Side-chain changes in an antibody Fv against a DUF1653 protein

An aspartate in a short acidic loop, flanked by strands bearing hydrophobic side chains, marked the site on the target, a DUF1653 domain-containing protein from the Patescibacteria group.

Target sequence: MKSLEIGAVYRHYKGTKVKVLFEAIQSETKEHLVIYMHLEDGIIWARPKHMFLENIILDGKEIERFEKIEQEILIKPR

Starting antibody Fv: VH: QVQLVQSGAEVKKPGASVKVSCKASGYTFLLHAIHWVRQAPGQGLEWMGYIFALLDYTKYNEKFRGKATMTSDTSASTAYMELSSLRSDDTAVYYCARLADEVFLFLYWGQGTTVTVSS VL: DIVMTQSPSTLSASVGDRVTITCKASQDVSDKLAWYQQKPGKAPKLLISDASTLLSGVPSRFSGSGSGTEFTLTISSLQPDDFATYFCQQSASSPRTFGQGTKLEIK

Here is the predicted structure of the unmutated complex.
Amino acid sequence: MKSLEIGAVYRHYKGTKVKVLFEAIQSETKEHLVIYMHLEDGIIWARPKHMFLENIILDGKEIERFEKIEQEILIKPR
Amino acid sequence: QVQLVQSGAEVKKPGASVKVSCKASGYTFLLHAIHWVRQAPGQGLEWMGYIFALLDYTKYNEKFRGKATMTSDTSASTAYMELSSLRSDDTAVYYCARLADEVFLFLYWGQGTTVTVSS
Amino acid sequence: DIVMTQSPSTLSASVGDRVTITCKASQDVSDKLAWYQQKPGKAPKLLISDASTLLSGVPSRFSGSGSGTEFTLTISSLQPDDFATYFCQQSASSPRTFGQGTKLEIK
């Protein structure tokens, strides 16, 4: 439903900021994955795309698990 | 095997700058941040920041913003940290380090580079 | 910044003793606490993650406990190789911060 924006910065509902690097397909399960970097420590993670884009229920409200933000422009790789 | 090898000790006068290198091997340099940690004589450890070479992205501890500049040379698998406008209280051992795969814990360390700033 | 305070600053003990080092955080860090060992002239070595999880290859005489704001590192039977300085580190909040260290001296 929502589209993933490669290169954008997202905020997890617990406050963590991540940069989406690309999509991948898990070769064993064929599951679509989002590959992203935690901006606090530079660690790269993968998560199922549907979980990345889903809404969750927190305190009776429906919110995005990861909310796109227009915070900072990251320097492109050399 | 992950290995981080740093440049040798430096003696500098106040006001000078110094550039410490950290050559990485045993893993994909582009895909893991290199962190810098300082240890003043007889003191504890202070996290200074990291560089993530693939994106040329740096994150600084605000205490060291403007003092430290972190760069990398991906073709040489080498990270650098430059300290500017050196003062005597910049005297310390400076380590490069890499995190464990999934946690903010320093599993791999360089041997350290002693920077001495004296009049 | 979260301030990590260790006690004692220096601890003298004999081979075979049970020793305990305490680390206190200025804010709740949950279980996001690590312990490092550092010998003179060497880089730190990670011993324990998430307050109580021993890394592979670390002797079982080392153990960690605690949650929230107070944590302990225990060596159940001190060995000569354990003479070192020990640091705690929180990883719950940026910037990640270390305790000031506890120097363990053998009597």

All structures and binding outcomes here were predicted by a computer model, and none was measured. HC and LC mark the antibody's heavy and light chains, each numbered sequentially, and residues without either prefix belong to the target.

At the start, HC H35 and HC Y50 hydrogen-bonded to the backbone of the target's loop, while HC K59 and LC R96 formed salt bridges with E40. The second HC binding loop, CDR-H2, lay across the strands around M37, and CDR-H3 reached I43 and W45.

The first mutant, HC Y50F, was predicted to be harmless. Removing the hydroxyl cost the hydrogen bonds to the backbone of target L39 and G42, but the ring still lay against the loop. HC Y57 picked up a bond to the L39 backbone, which may have compensated. The starting design remained the running best.

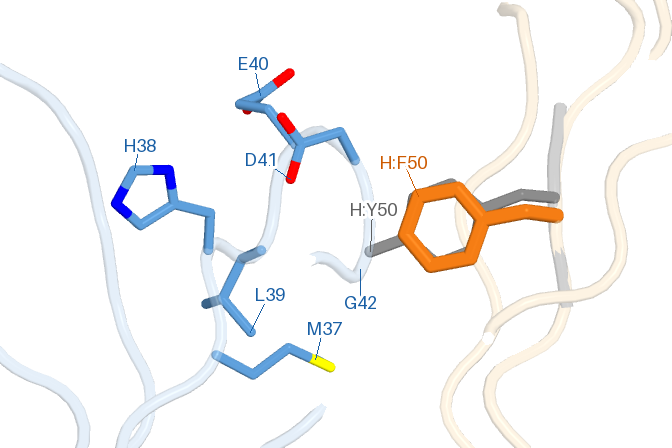
HC Y50F beside target residues M37 to G42, with the old side chain in gray, the new one in orange and the target's residues in blue. Here and below, any dashes link polar atoms that lie close in one sampled model; the description keeps to bonds found in a majority of the models.

HC E102L, in CDR-H3, came out behind in the prediction. The glutamate had rested against target W45. Although leucine might seem a natural partner for tryptophan, the mutant could not be placed reliably on the target, leaving the cause unclear.

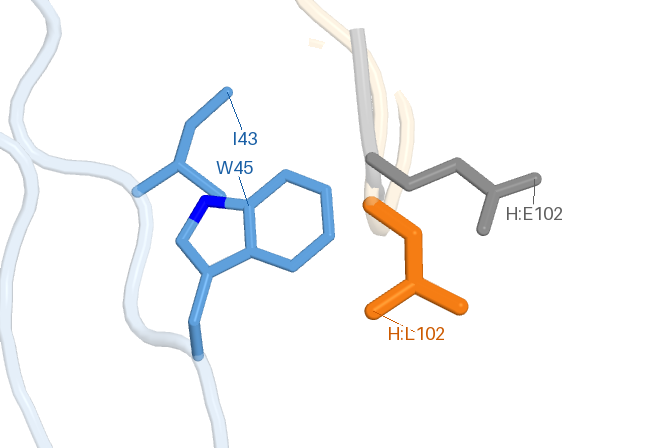
HC E102L with target I43 and W45.

In CDR-H2, HC F52M was predicted to be helpful and entered the running best. Methionine touched target M37 and I44 just as phenylalanine had, and LC S94 gained packing against E40. A flexible chain may have fitted this hydrophobic patch better than a rigid ring.

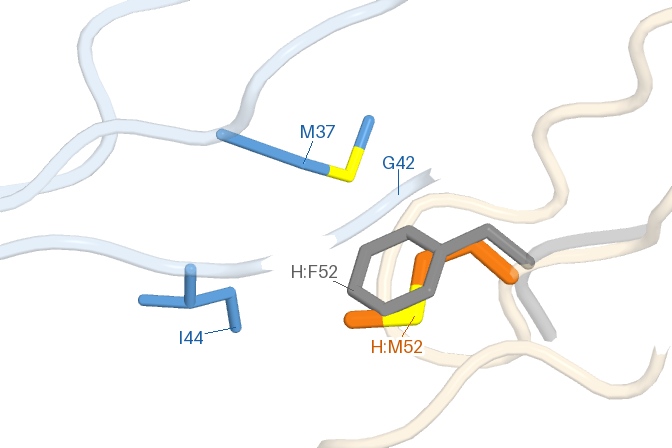
HC F52M near target M37, G42 and I44.

HC L55A came out ahead in the prediction and was also carried forward. Leucine had covered target K19, L21 and M37. Alanine kept the M37 contact and hydrogen-bonded to K19 through its own backbone, while neighboring HC L54 took over L21. LC S94 gained a backbone hydrogen bond to E40, although HC Y50 lost contact with E40 and HC Y57 with I73. The smaller side chain probably let CDR-H2 settle closer to the strands.

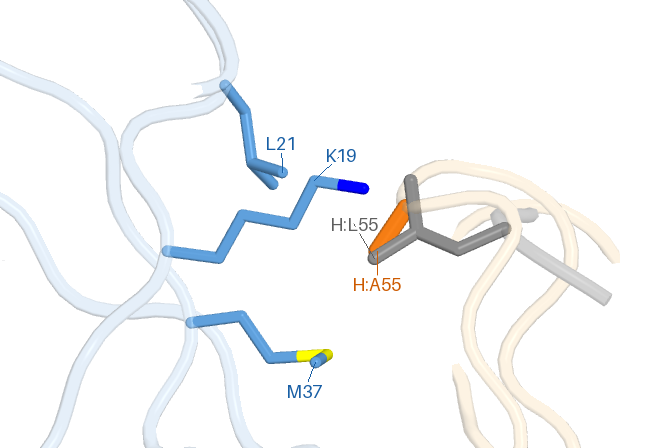
HC L55A with target K19, L21 and M37.

Against this new running best, HC Y50H was predicted to be harmful. Histidine bonded to the backbone of target L39 and E40 instead of L39 and G42, and its packing shrank to D41 alone. LC S94 also lost its backbone bond to E40. The smaller, more polar ring apparently covered the loop less well.

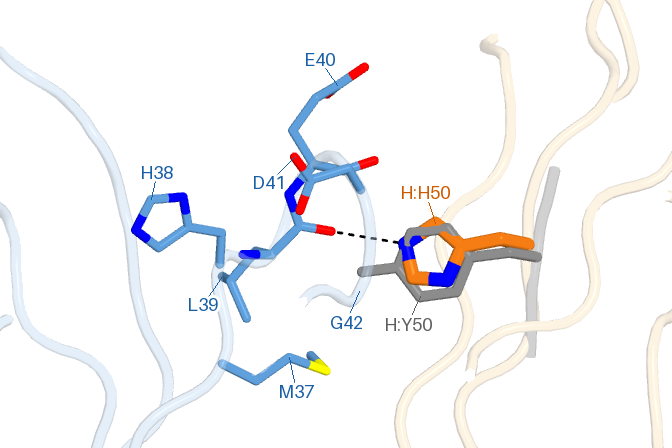
HC Y50H beside target L39, E40, D41 and G42.

The CDR-L1 change LC V29I left the prediction about level and was not kept. Neither side chain made a lasting contact with the target.

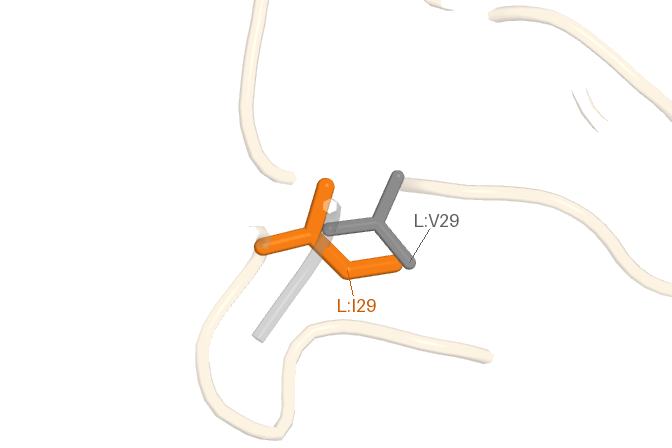
LC V29I, with no target residue near enough to be drawn.

With HC A55Y, the design fell far behind in the prediction. Tyrosine reached target K19, L21, L74, I75 and K76, and HC L31 gained contact with I44. However, the position lost its M37 contact and backbone bond to K19, and the LC S94 backbone bond to E40 disappeared. The added bulk seems to have bought new contacts at the expense of a close fit.

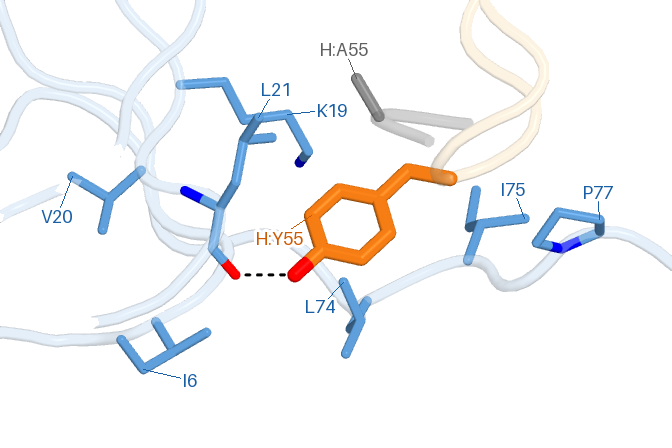
HC A55Y near target K19, L21, L74 and I75, with the old binder laid onto the new pose.

HC T58Q was predicted to be harmless, and the running best stood. Threonine had only grazed target K76, and glutamine found no consistent partner. HC Y50 lost its bond to the G42 backbone at no evident cost.

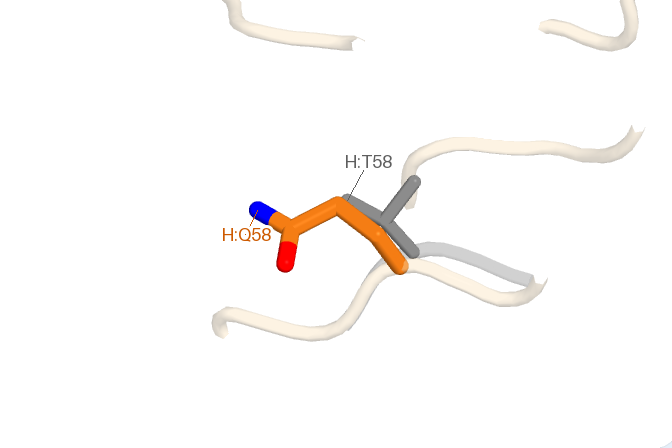
HC T58Q, with no target residue within drawing distance.

The mutant HC Y57R came out far behind in the prediction. This CDR-H2 tyrosine had lain against target M37 and L39, and with arginine the model found no convincing arrangement of the complex. A charged group was probably a poor match for those nonpolar partners.

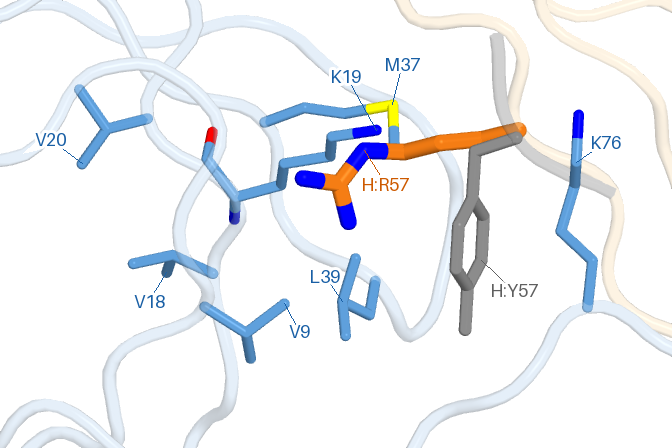
HC Y57R laid onto the earlier design's pose, near target K19, M37, L39 and K76.

At the same position, HC Y57L was predicted to be very harmful. Leucine kept target M37 but exchanged L39 for L74, and the bonds from HC Y50 to G42 and from the LC S94 backbone to E40 were lost. Hydrophobic character alone apparently could not replace the reach and flat face of tyrosine.

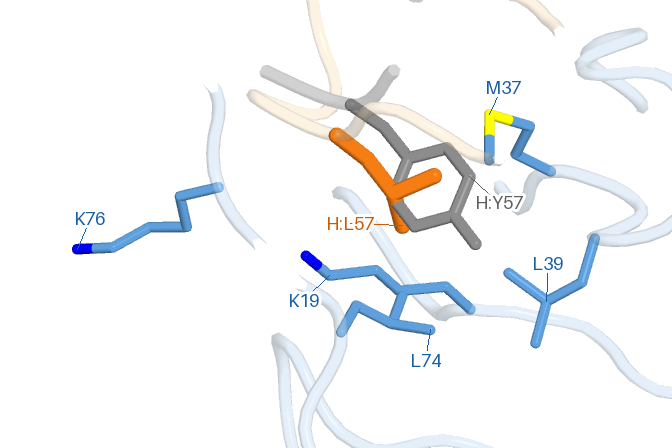
HC Y57L with target M37, L39 and L74.

HC Y50R put the design far behind in the prediction. Tyrosine had fitted against target L39, D41 and G42, whereas the arginine mutant had no dependable placement. Nearby acidic residues might suggest a positive charge, but this position seemed to need a ring against the loop.

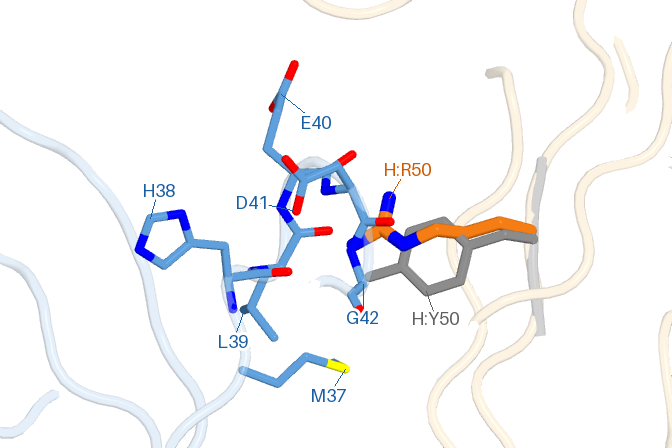
HC Y50R laid onto the earlier design's pose, beside target M37 to G42.

The lysine mutant, HC Y50K, was predicted to be very harmful. It too left the complex uncertain, so no new contacts could be read. Like arginine, lysine is charged and lacks the six-membered ring shared by tyrosine and phenylalanine, which may explain the result.

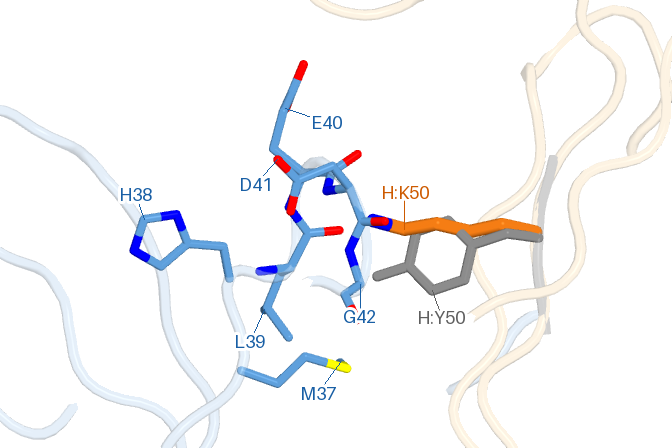
HC Y50K laid onto the earlier design's pose, beside target M37 to G42.

In CDR-H1, HC L31Y came out about even in the prediction and was not adopted. Both residues merely brushed target I44, suggesting that this position lay at the rim of the interface.

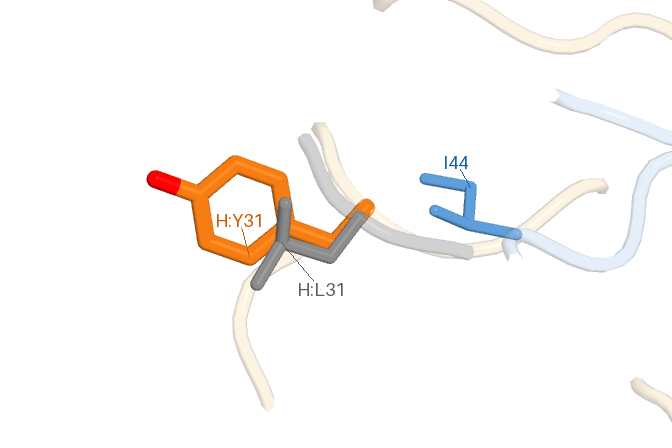
HC L31Y with target I44.

The change HC Y57N was predicted to be strongly harmful. No trustworthy arrangement emerged for the mutant. Short, polar asparagine presumably could not span target M37 and L39 as tyrosine had.

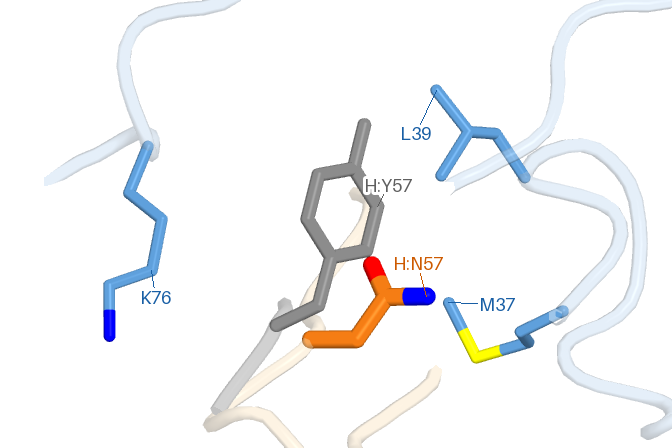
HC Y57N laid onto the earlier design's pose, near target M37, L39 and K76.

HC L54V came out behind the running best in the prediction. Leucine had rested on target L21, while valine met F22 instead. Both side chains are hydrophobic, so the difference probably lay in length and branching.

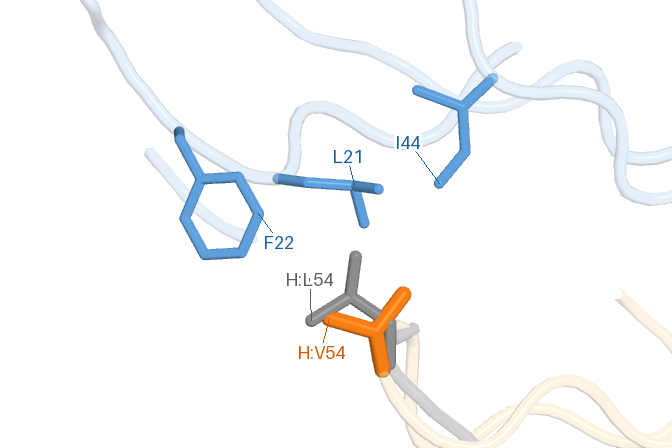
HC L54V with target L21, F22 and I44.

One residue along, HC A55V was predicted to be harmful. Valine retained target M37 but lost the backbone bond to K19. HC L54 also came away from L21, and LC S94 lost its backbone bond to E40. Even modest extra bulk appeared to disturb the seating of CDR-H2.

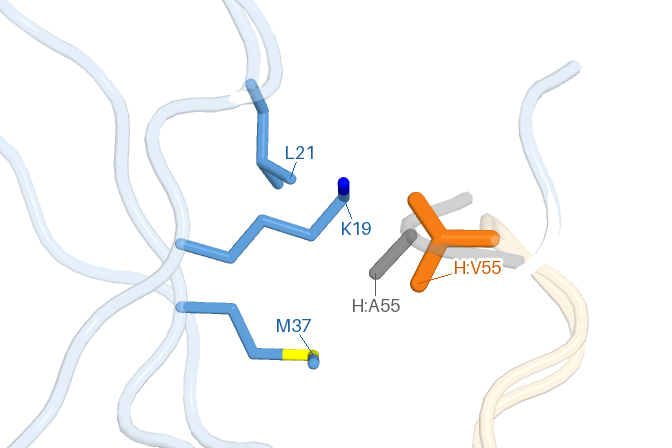
HC A55V with target K19, L21 and M37.

In CDR-H3, HC D101E came out ahead in the prediction and became the running best. Either acid only skimmed target I43, but the surrounding contacts shifted. HC F104 left D41 and replaced HC E102 against W45, while LC R96 gained a salt bridge with D41. The benefit was therefore probably indirect.

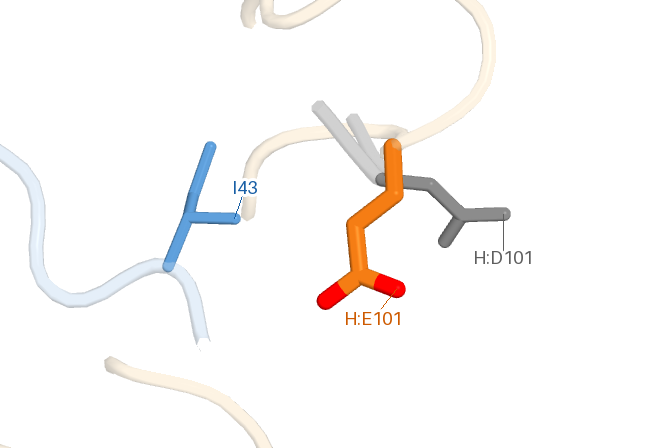
HC D101E with target I43.

The best design overall combined HC F52M, HC L55A and HC D101E. It came out far ahead of the start in the prediction, with an interface modelled at moderate confidence.

Final sequence: VH: QVQLVQSGAEVKKPGASVKVSCKASGYTFLLHAIHWVRQAPGQGLEWMGYIMALADYTKYNEKFRGKATMTSDTSASTAYMELSSLRSDDTAVYYCARLAEEVFLFLYWGQGTTVTVSS VL: DIVMTQSPSTLSASVGDRVTITCKASQDVSDKLAWYQQKPGKAPKLLISDASTLLSGVPSRFSGSGSGTEFTLTISSLQPDDFATYFCQQSASSPRTFGQGTKLEIK

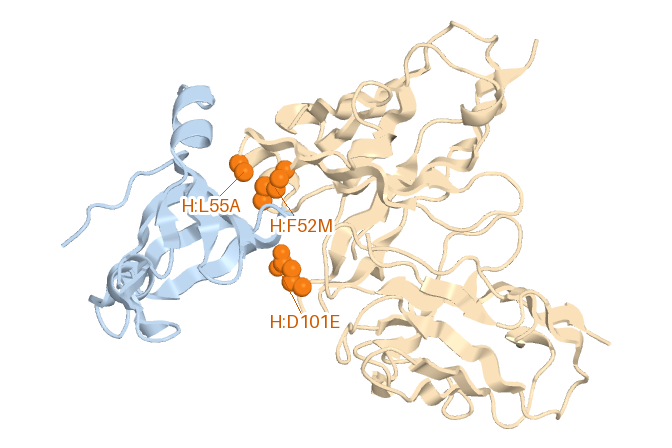
The final complex, with the target in pale blue, the binder in pale orange and side chains that differ from the start as orange spheres.

The predictions favored a binder that held both the target's acidic loop and the adjoining strands. At the loop, HC H35 bonded to the D41 backbone, LC R96 paired with its charge, and HC K59 and LC S94 lay against E40. HC position 50 was best served by tyrosine, with phenylalanine tolerated in the starting design. On the strands, the preferred residues were flexible HC M52 against M37 and I44, hydrophobic HC L54 against L21, small HC A55 with its backbone bonded to K19, and aromatic HC Y57 across M37 and L39. In CDR-H3, HC L99 and HC F104 covered I43 and W45 between them, and glutamate was preferred at HC positions 101 and 102. The changes to avoid, by these predictions, were histidine or a positive charge at HC 50, a shorter branched side chain at HC 54, added bulk at HC 55 and loss of the tyrosine ring at HC 57.